# Mutations at the interface of a minibinder and a GAF domain protein

The target is a GAF domain-containing protein from Alphaproteobacteria: MTTLTVDLSVLMRAQTQLNQPYSLFQTVQDICEARFGFRFLTVLKNLPGTGNVMRMHSSEPDYPTGALKPMGLTEWGKVVLDGGQSWLGNSREDVLWAFPDAELILSKGCEACACAPVVWAGRCVGVLSLNAARDSYSSEDMTDINLIAQTLAPALI

The starting design is an 80-residue minibinder: MEKKFKIIKNVTEKDMKLLMDIVKDGAFGINPFEGGEYLVLAQDAKTGQIYVFKLTEEDYKKHKEDFDKYHDEWVKKYVN

Predicted complex (target, then binder):
Amino acid sequence: MTTLTVDLSVLMRAQTQLNQPYSLFQTVQDICEARFGFRFLTVLKNLPGTGNVMRMHSSEPDYPTGALKPMGLTEWGKVVLDGGQSWLGNSREDVLWAFPDAELILSKGCEACACAPVVWAGRCVGVLSLNAARDSYSSEDMTDINLIAQTLAPALI
Amino acid sequence: MEKKFKIIKNVTEKDMKLLMDIVKDGAFGINPFEGGEYLVLAQDAKTGQIYVFKLTEEDYKKHKEDFDKYHDEWVKKYVN
């Protein structure tokens, strides 16, 4: 496994490639798969003033890009979108608490979700989410995921 | 406390009318689901209430043109 410093350097260089934002999203996905693993990964853009997020990237066809999620008034939204705080769920109960679409998440075998806010100028502009089986992500993983998520800012502002 | 999302699994004609009234003016997203079903996450613009509707493939296809139209209108209005 490459060091996090090496992976962050790769991500910074990915920002310079043509075909954005696809090049950056794919590089984040590839690095996250190698370091942490997931059943599926998404990138959400926060749509300020609307109470909604838009899915900008997905590794899972059943989670198509362009879809809106009304997350702004949820308790999860208050933590992640308003507060700019990471959130780590590691149980079926955590998934049910967080997401109106929990049934779809659970149907993919996912009882864990690591959600990293992308924060720009003090505001959450989006969220990187990794979804996997129960207990797949540690607090140490979450620290690294949070740093990787910040490389997404140019694609979400 | 535990009722922040309203989940409607066996969509009746009344439920479909409610859904179409909500998506006409509110934000929504549609995800395919198991067995040819679709999840529609919709927020009532007047109340803020979040709904999850489980549609059959038949109901989804019947209303697909309206869903596409209303989604594009919302995106055009609120997203750059």
């Amino acid at each position: 496994m490459t060091t996090l410093t090496v992976d962050l350097s790769v991500l910074m260089r990915a920002q310079t490639q043509l075909n954005q934002p696809y090049s950056l999203f794919q590089t984040v996905q590839d690095i996250c798969e190698a370091r942490f693993g997931f059943r599926f990964l998404t990138v959400l853009k926060n749509l300020p003033g609307t109470g909604n997020v838009m899915r900008m990237h997905s590794s899972e066809p059943d989670y198509p890009t362009g879809a809106l999620k009304p997350m702004g008034l949820t308790e999860w939204g208050k933590v992640v979108l308003d507060g700019g705080q990471s959130w780590l769920g590691n149980s079926r109960e955590d998934v049910l608490w967080a997401f109106p679409d929990a049934e779809l998440i659970l149907s993919k075998g996912c009882e864990a979700c690591a959600c990293a806010p992308v924060v720009w100028a003090g505001r959450c502009v989006g969220v990187l989410s990794l979804n996997a089986a129960r207990d797949s992500y540690s607090s140490e993983d979450m620290t690294d995921i949070n740093l990787i998520a910040q490389t997404l800012a140019p694609a979400l502002i | 406390m535990e009722k922040k999302f309203k989940i409607i699994k066996n969509v009746t004609e009344k439920d479909m009318k409610l859904l179409m009234d909500i998506v006409k003016d509110g934000a929504f997203g549609i995800n395919p689901f198991e067995g040819g079903e679709y999840l529609v996450l919709a927020q009532d613009a007047k109340t803020g209430q979040i709904y999850v509707f489980k549609l059959t493939e038949e109901d989804y296809k019947k209303h697909k043109e309206d869903f596409d139209k209303y989604h594009d209108e919302w995106v055009k209005k609120y997203v750059n």

The site on the target comprises a strand running from G66 to K69, neighbouring residues such as M54, R55 and P70, and a loop and helix spanning F99 to S107. The binder meets it mainly with strands 2, 3 and 4 and helix 2. All structures and binding outcomes here are in silico predictions, not measurements. Each mutant is made from, and compared with, the running best, initially the starting design.

## Strand 2 and helix 2

Provided N31D is present, the binder's hold on the target is predicted to tighten. On strand 2, the asparagine hydrogen-bonds to the backbone of target D62 and rests on L104. Aspartate gives up that bond but keeps L104, adds Y63 and forms a salt bridge with target R55. The charge pair presumably outweighs any repulsion from nearby target D101. N31D is carried forward.

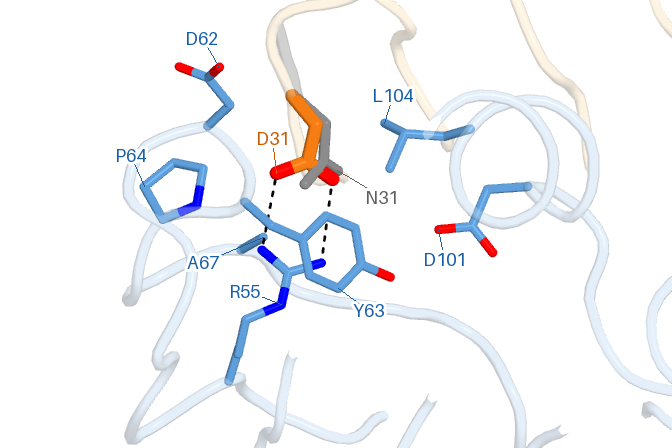
N31D, with the old side chain in gray, the new one in orange, and target residues including R55, D62, Y63 and D101 in blue. In every panel, a dashed line is a polar contact in that particular model; some don't hold up in repeat predictions, and the text doesn't count them.

When it comes to V75W, on helix 2, modelled binding gets worse. Both side chains lie against target M54, so the larger ring finds no new partner, while binder V79 loses contact with target L47. The extra bulk may disturb the seating of the helix.

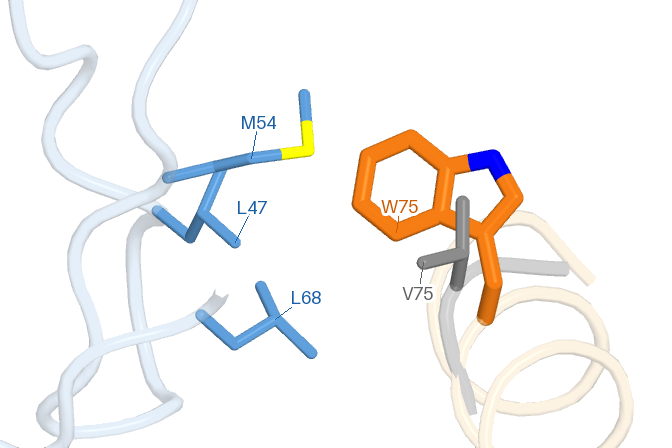
V75W beside target L47, M54 and L68.

Per the model, D31W probably lowers affinity sharply. The mutant cannot be placed reliably on the target, so its contacts are unknown. Tryptophan cannot replace the salt bridge to target R55, and it may be too large for the space beside Y63 and L104.

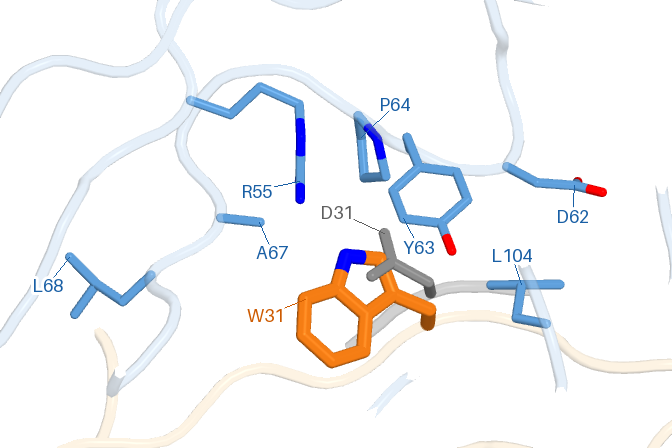
D31W with target residues including R55, Y63 and L104.

The D31E variant is predicted to engage the target less strongly than the running best does. Glutamate keeps the bridge to target R55, the packing against Y63 and L104, and the proximity to D101. The contacts therefore do not explain the loss, although the longer side chain may fit less comfortably.

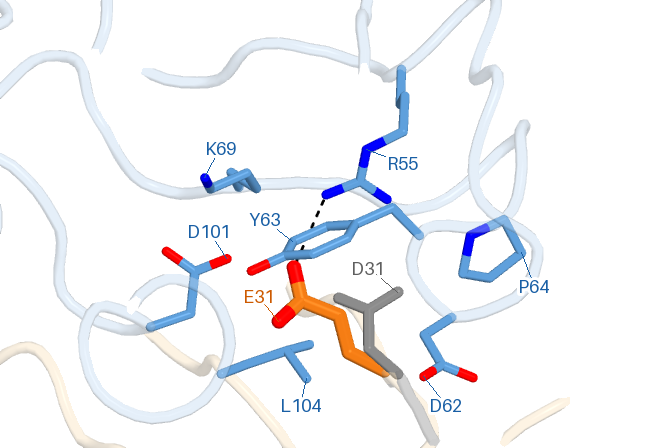
D31E among target R55, Y63, D101 and L104.

With G29H present, the binder's hold is expected to loosen greatly. This strand 2 glycine makes a backbone-to-backbone hydrogen bond with target L68, whereas the mutant yields no dependable arrangement of the complex. A plausible reading is that the two backbones approach too closely to admit a histidine ring.

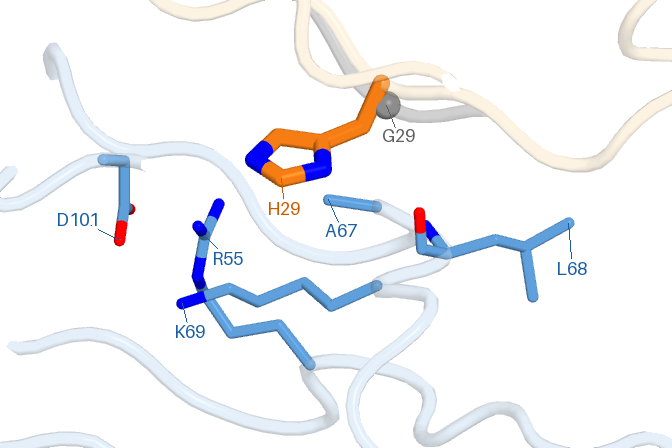
G29H near target A67, L68 and K69.

## Strand 3 and the helix 2 tryptophan

As for L41M, predicted binding gets better. On strand 3, the leucine touches target K69, P70 and P100 in the running best, and methionine keeps these while also reaching D101. Its flexible, unbranched chain seems suited to spanning the two target segments. L41M joins N31D in the running best.

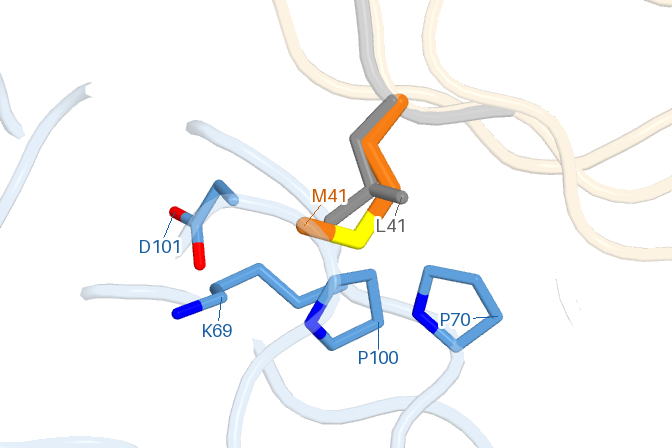
L41M with target K69, P70, P100 and D101.

According to the model, M41A probably reduces affinity by a wide margin. Alanine retains only target P70, letting go of K69, P100 and D101, and binder A27 parts from target L68. Binder F5 picks up target T74, A98 and F99, but this apparently cannot offset the space left unfilled.

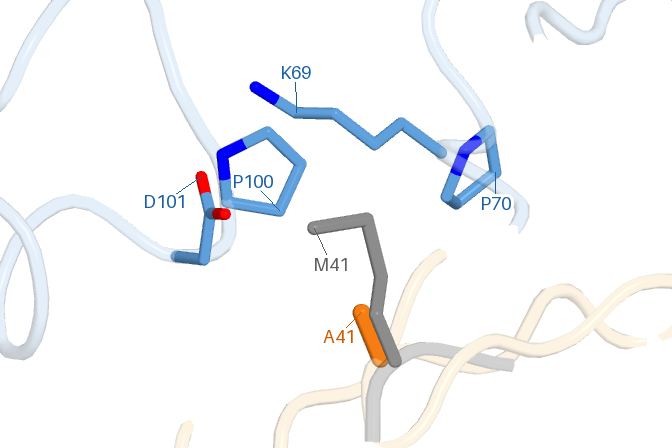
M41A with target K69, P70, P100 and D101.

The W74T mutant is computed to bind less strongly than the running best. From helix 2, the tryptophan covers target L47, T50 and L68, while threonine reaches only L68. Other contacts rearrange, including a new hydrogen bond from binder H71 to the backbone of target L68, but the loss of the broad aromatic surface likely dominates.

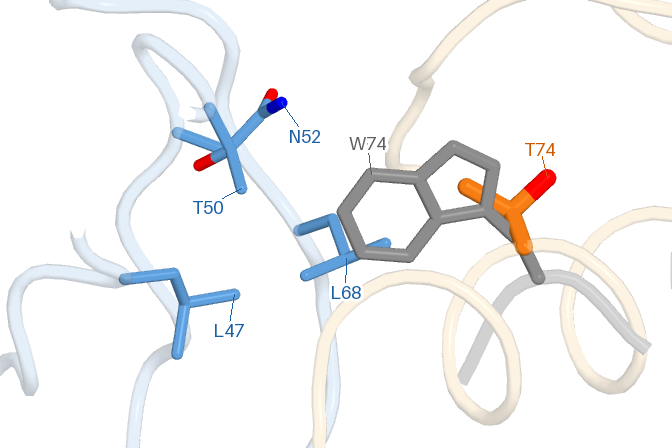
W74T beside target L47, T50, N52 and L68.

Provided M41I is present, the predicted hold on the target loosens. Isoleucine keeps target P70, P100 and D101 but misses K69, which both leucine and methionine touch. Branching next to the backbone may limit its reach, though contacts also change elsewhere, with binder A27 leaving target L68 and binder E34 leaving target S107.

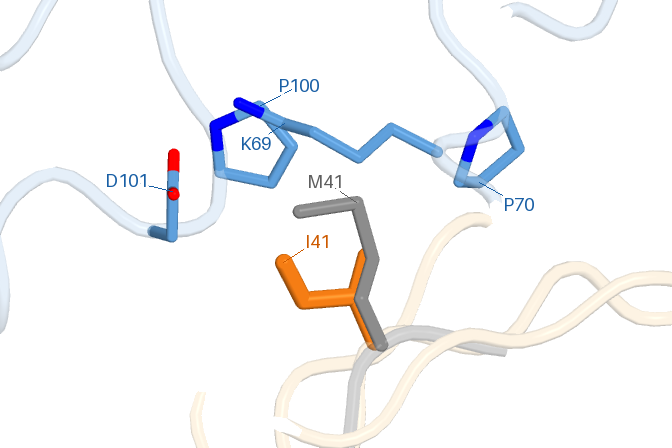
M41I with target K69, P70, P100 and D101.

## Strand 2 and the adjoining loop

When it comes to D31G, computed binding gets much worse. No trustworthy placement of the binder emerges. Glycine has neither a charge to offer target R55 nor a side chain to lay against Y63 and L104, and it may also make the strand too flexible.

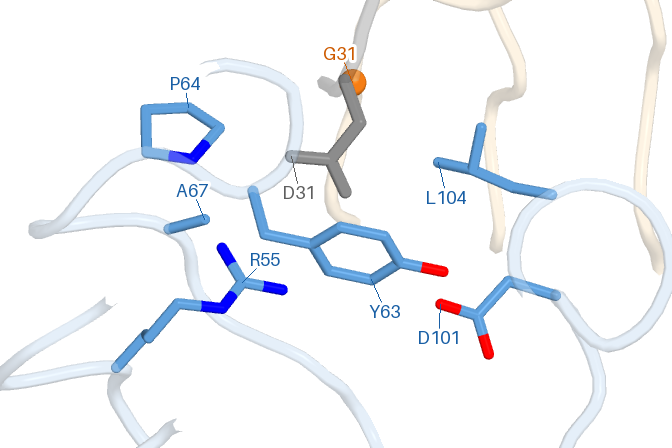
D31G with target residues including R55, Y63 and L104.

Per the model, D31E, now made in a binder carrying M41, probably lowers affinity steeply. Glutamate again preserves the aspartate's partners, including target R55. This time binder A27 and E34 lose target L68 and S107 respectively, while binder F5 gains target T74 and F99. The extra length may nudge the whole strand, which suggests that charge alone is insufficient here.

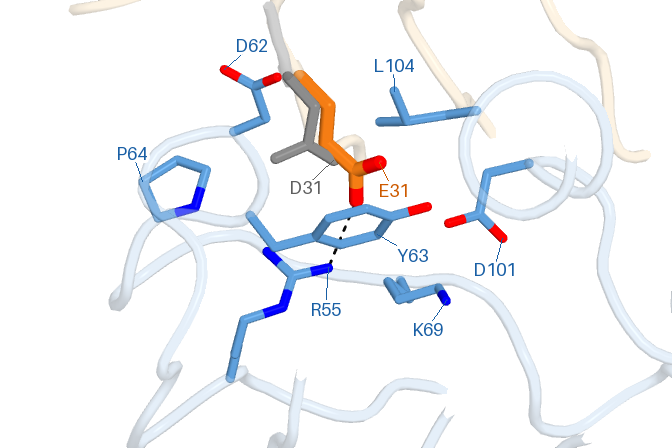
D31E among target R55, Y63, D101 and L104.

The F33D variant is predicted to engage the target far less strongly than the running best does. The phenylalanine, on strand 2, lies across target helix residues E103, L104 and S107, whereas aspartate only grazes L104. A new salt bridge from binder K9 to target E103 does not compensate, presumably because this patch needs a large nonpolar cover.

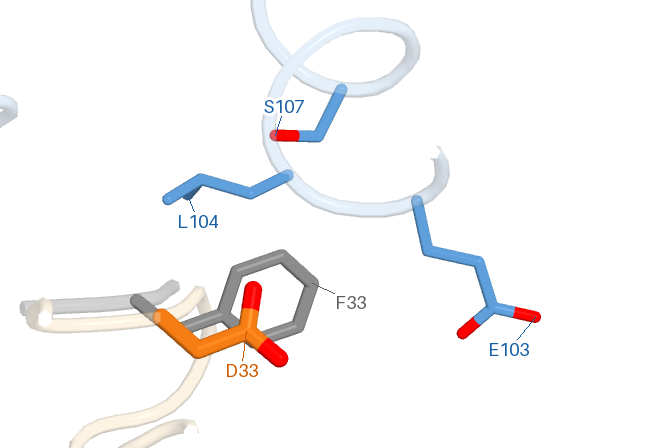
F33D facing target E103, L104 and S107.

With A27P in place, the binder's hold is expected to tighten. This loop position trades target L68 for N52. Binder M41 gains target M71, binder V75 gains target L68, and the hydrogen bond from binder H71 moves from the target backbone at G66 to L68. Meanwhile, binder I50 and W74 lose target P70 and L47 respectively. Proline may stiffen the loop in a shape that seats the surrounding residues well. A27P is carried forward with N31D/L41M.

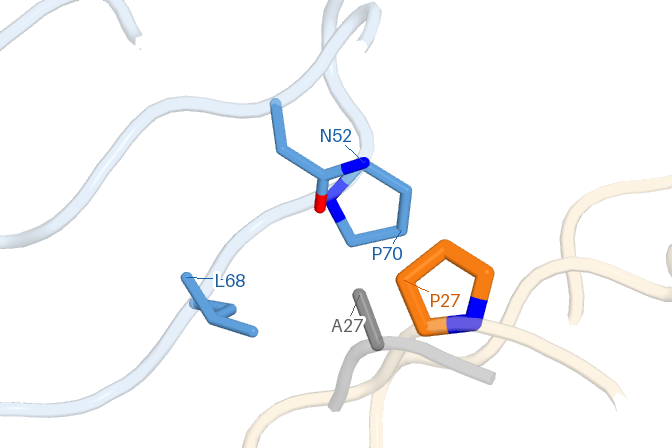
A27P near target N52, L68 and P70.

In the case of F28L, modelled binding gets much worse. The strand 2 phenylalanine only brushes target L68, and the leucine even gains a backbone hydrogen bond to it, so the local contacts do not explain the result. However, several changes that accompanied A27P are reversed, including the gains at binder M41, H71 and V75. The ring may help maintain the binder's own shape.

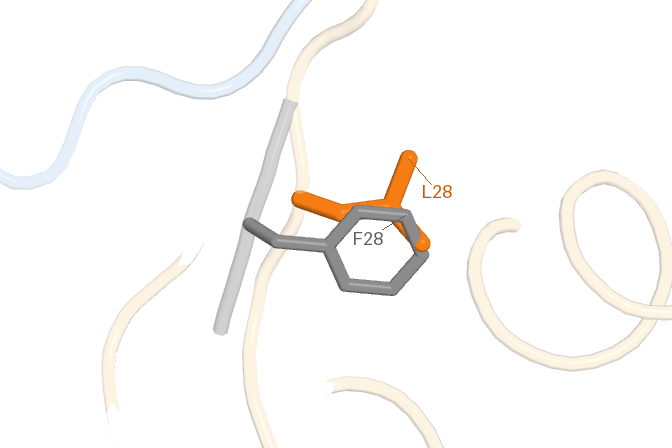
F28L, with no target residue close enough to be drawn.

## Strands 4 and 2

The model suggests that G48E leaves affinity about where it was. The glycine, on strand 4, makes only glancing contact with target L73, and glutamate settles against that residue with no changes elsewhere. The position appears to have room for a side chain but to gain little from this one. The running best keeps G48.

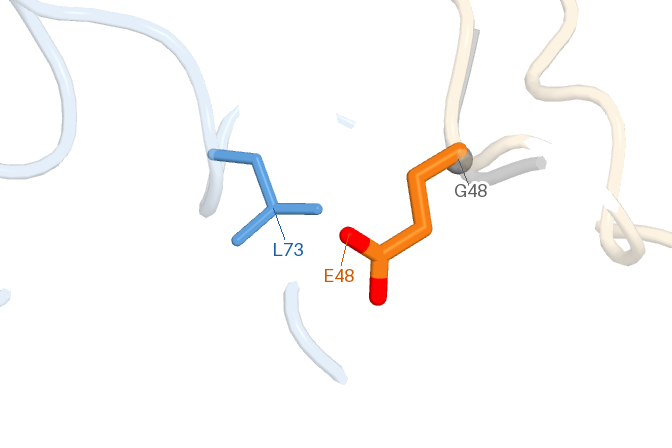
G48E beside target L73.

The V52W mutant is computed to engage the target far less strongly than the running best does. On strand 4, the valine sits against target P100, while tryptophan meets D101 and E103 instead. Binder I50 also loses target P100, and binder H71 its hydrogen bond to target L68. Despite new polar contacts from binder K3 and K9, the bulky ring seems to spoil a close nonpolar fit.

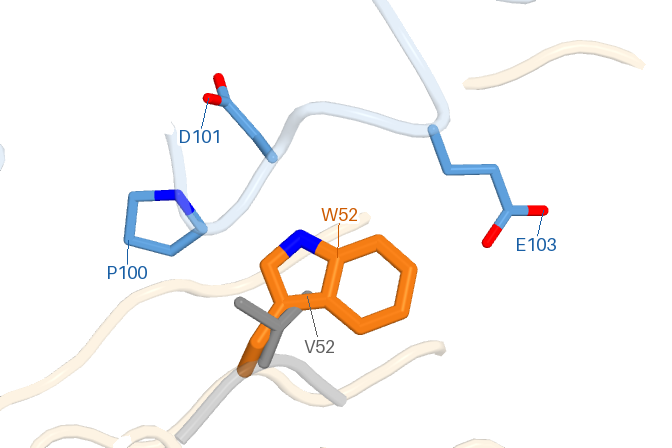
V52W with target P100, D101 and E103.

Provided F33Q is present, the binder's hold is predicted to loosen greatly. Glutamine keeps target L104 but loses E103 and S107, and the contacts of binder helix 2 rearrange. Since a neutral replacement fares badly, as the acidic one does, the missing ring is a likelier common cause than charge.

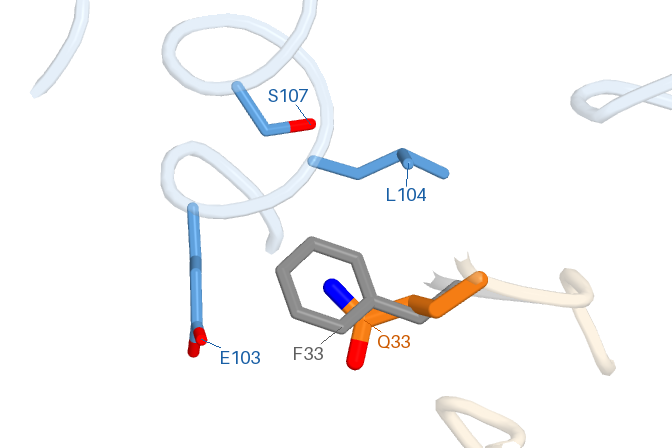
F33Q facing target E103, L104 and S107.

When it comes to V52R, predicted binding gets far worse. Arginine exchanges the contact with target P100 for a salt bridge to E103, and the binder shifts on the target. Binder M41 loses target K69 and M71, while binder I50 moves from target P100 to P70 and L73. As with tryptophan, giving up P100 appears to cost more than the new contacts return.

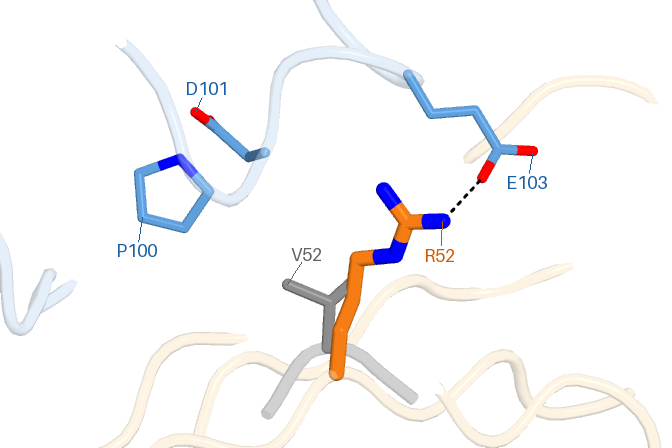
V52R with target P100, D101 and E103.

Per the model, P32I probably causes a large drop in affinity. The strand 2 proline rests on target P64, whereas isoleucine lies against D62 and forms a backbone hydrogen bond with it. The added bond may be a poor exchange for the P64 contact and for proline's rigidity between binder D31 and F33.

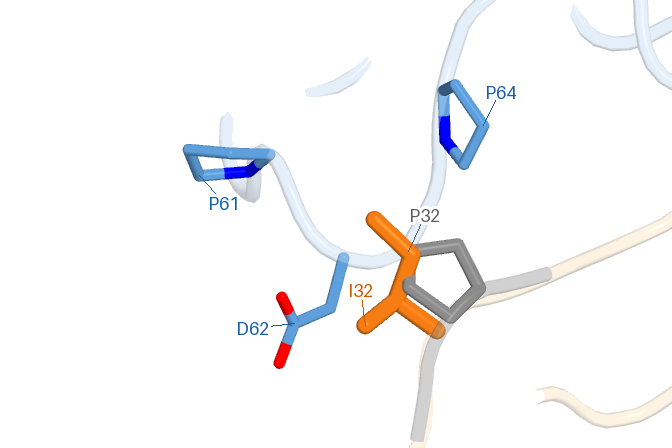
P32I near target P61, D62 and P64.

## What the target asks of a binder

The best design overall is N31D/L41M/A27P, which has a confidently modelled interface and is predicted to bind far better than the starting design: MEKKFKIIKNVTEKDMKLLMDIVKDGPFGIDPFEGGEYLVMAQDAKTGQIYVFKLTEEDYKKHKEDFDKYHDEWVKKYVN

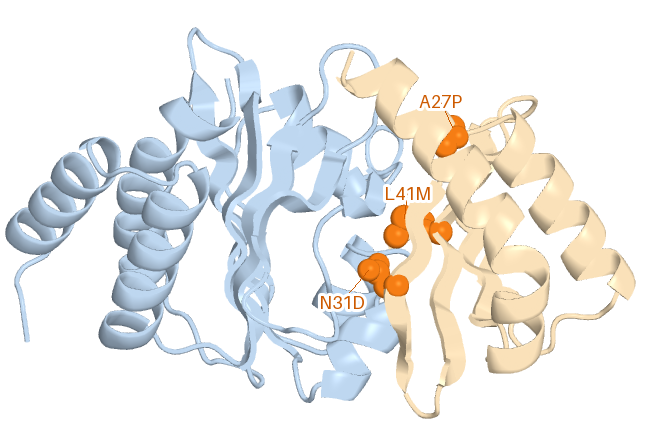
The whole final complex, with the target in pale blue, the binder in pale orange and the side chains that differ from the start as orange spheres.

The predictions favor a binder whose strand 2 fits the target closely. They call for glycine at position 29, where the backbone pairs with target L68, and aspartate at 31, whose charge and short reach appear to suit target R55. Proline is preferred at 32, against target P64, and phenylalanine at 33, across the target helix at L104. Proline at 27 and phenylalanine at 28 are also favored, possibly for the shape they give the binder.

Elsewhere, the predictions favor nonpolar side chains of matching size: a long, flexible methionine at binder position 41, between target K69 and D101, and a compact valine at 52, on target P100. On helix 2, valine is preferred to tryptophan at 75, and tryptophan to threonine at 74, although W74 is not among the final design's contacts.

The changes to avoid are added bulk at binder positions 29, 31, 52 and 75, truncation at 31 or 41, and polar replacements at 33. A new salt bridge or hydrogen bond is no guarantee of better predicted binding, particularly when it comes at the expense of packing against target P64, P100 or L104.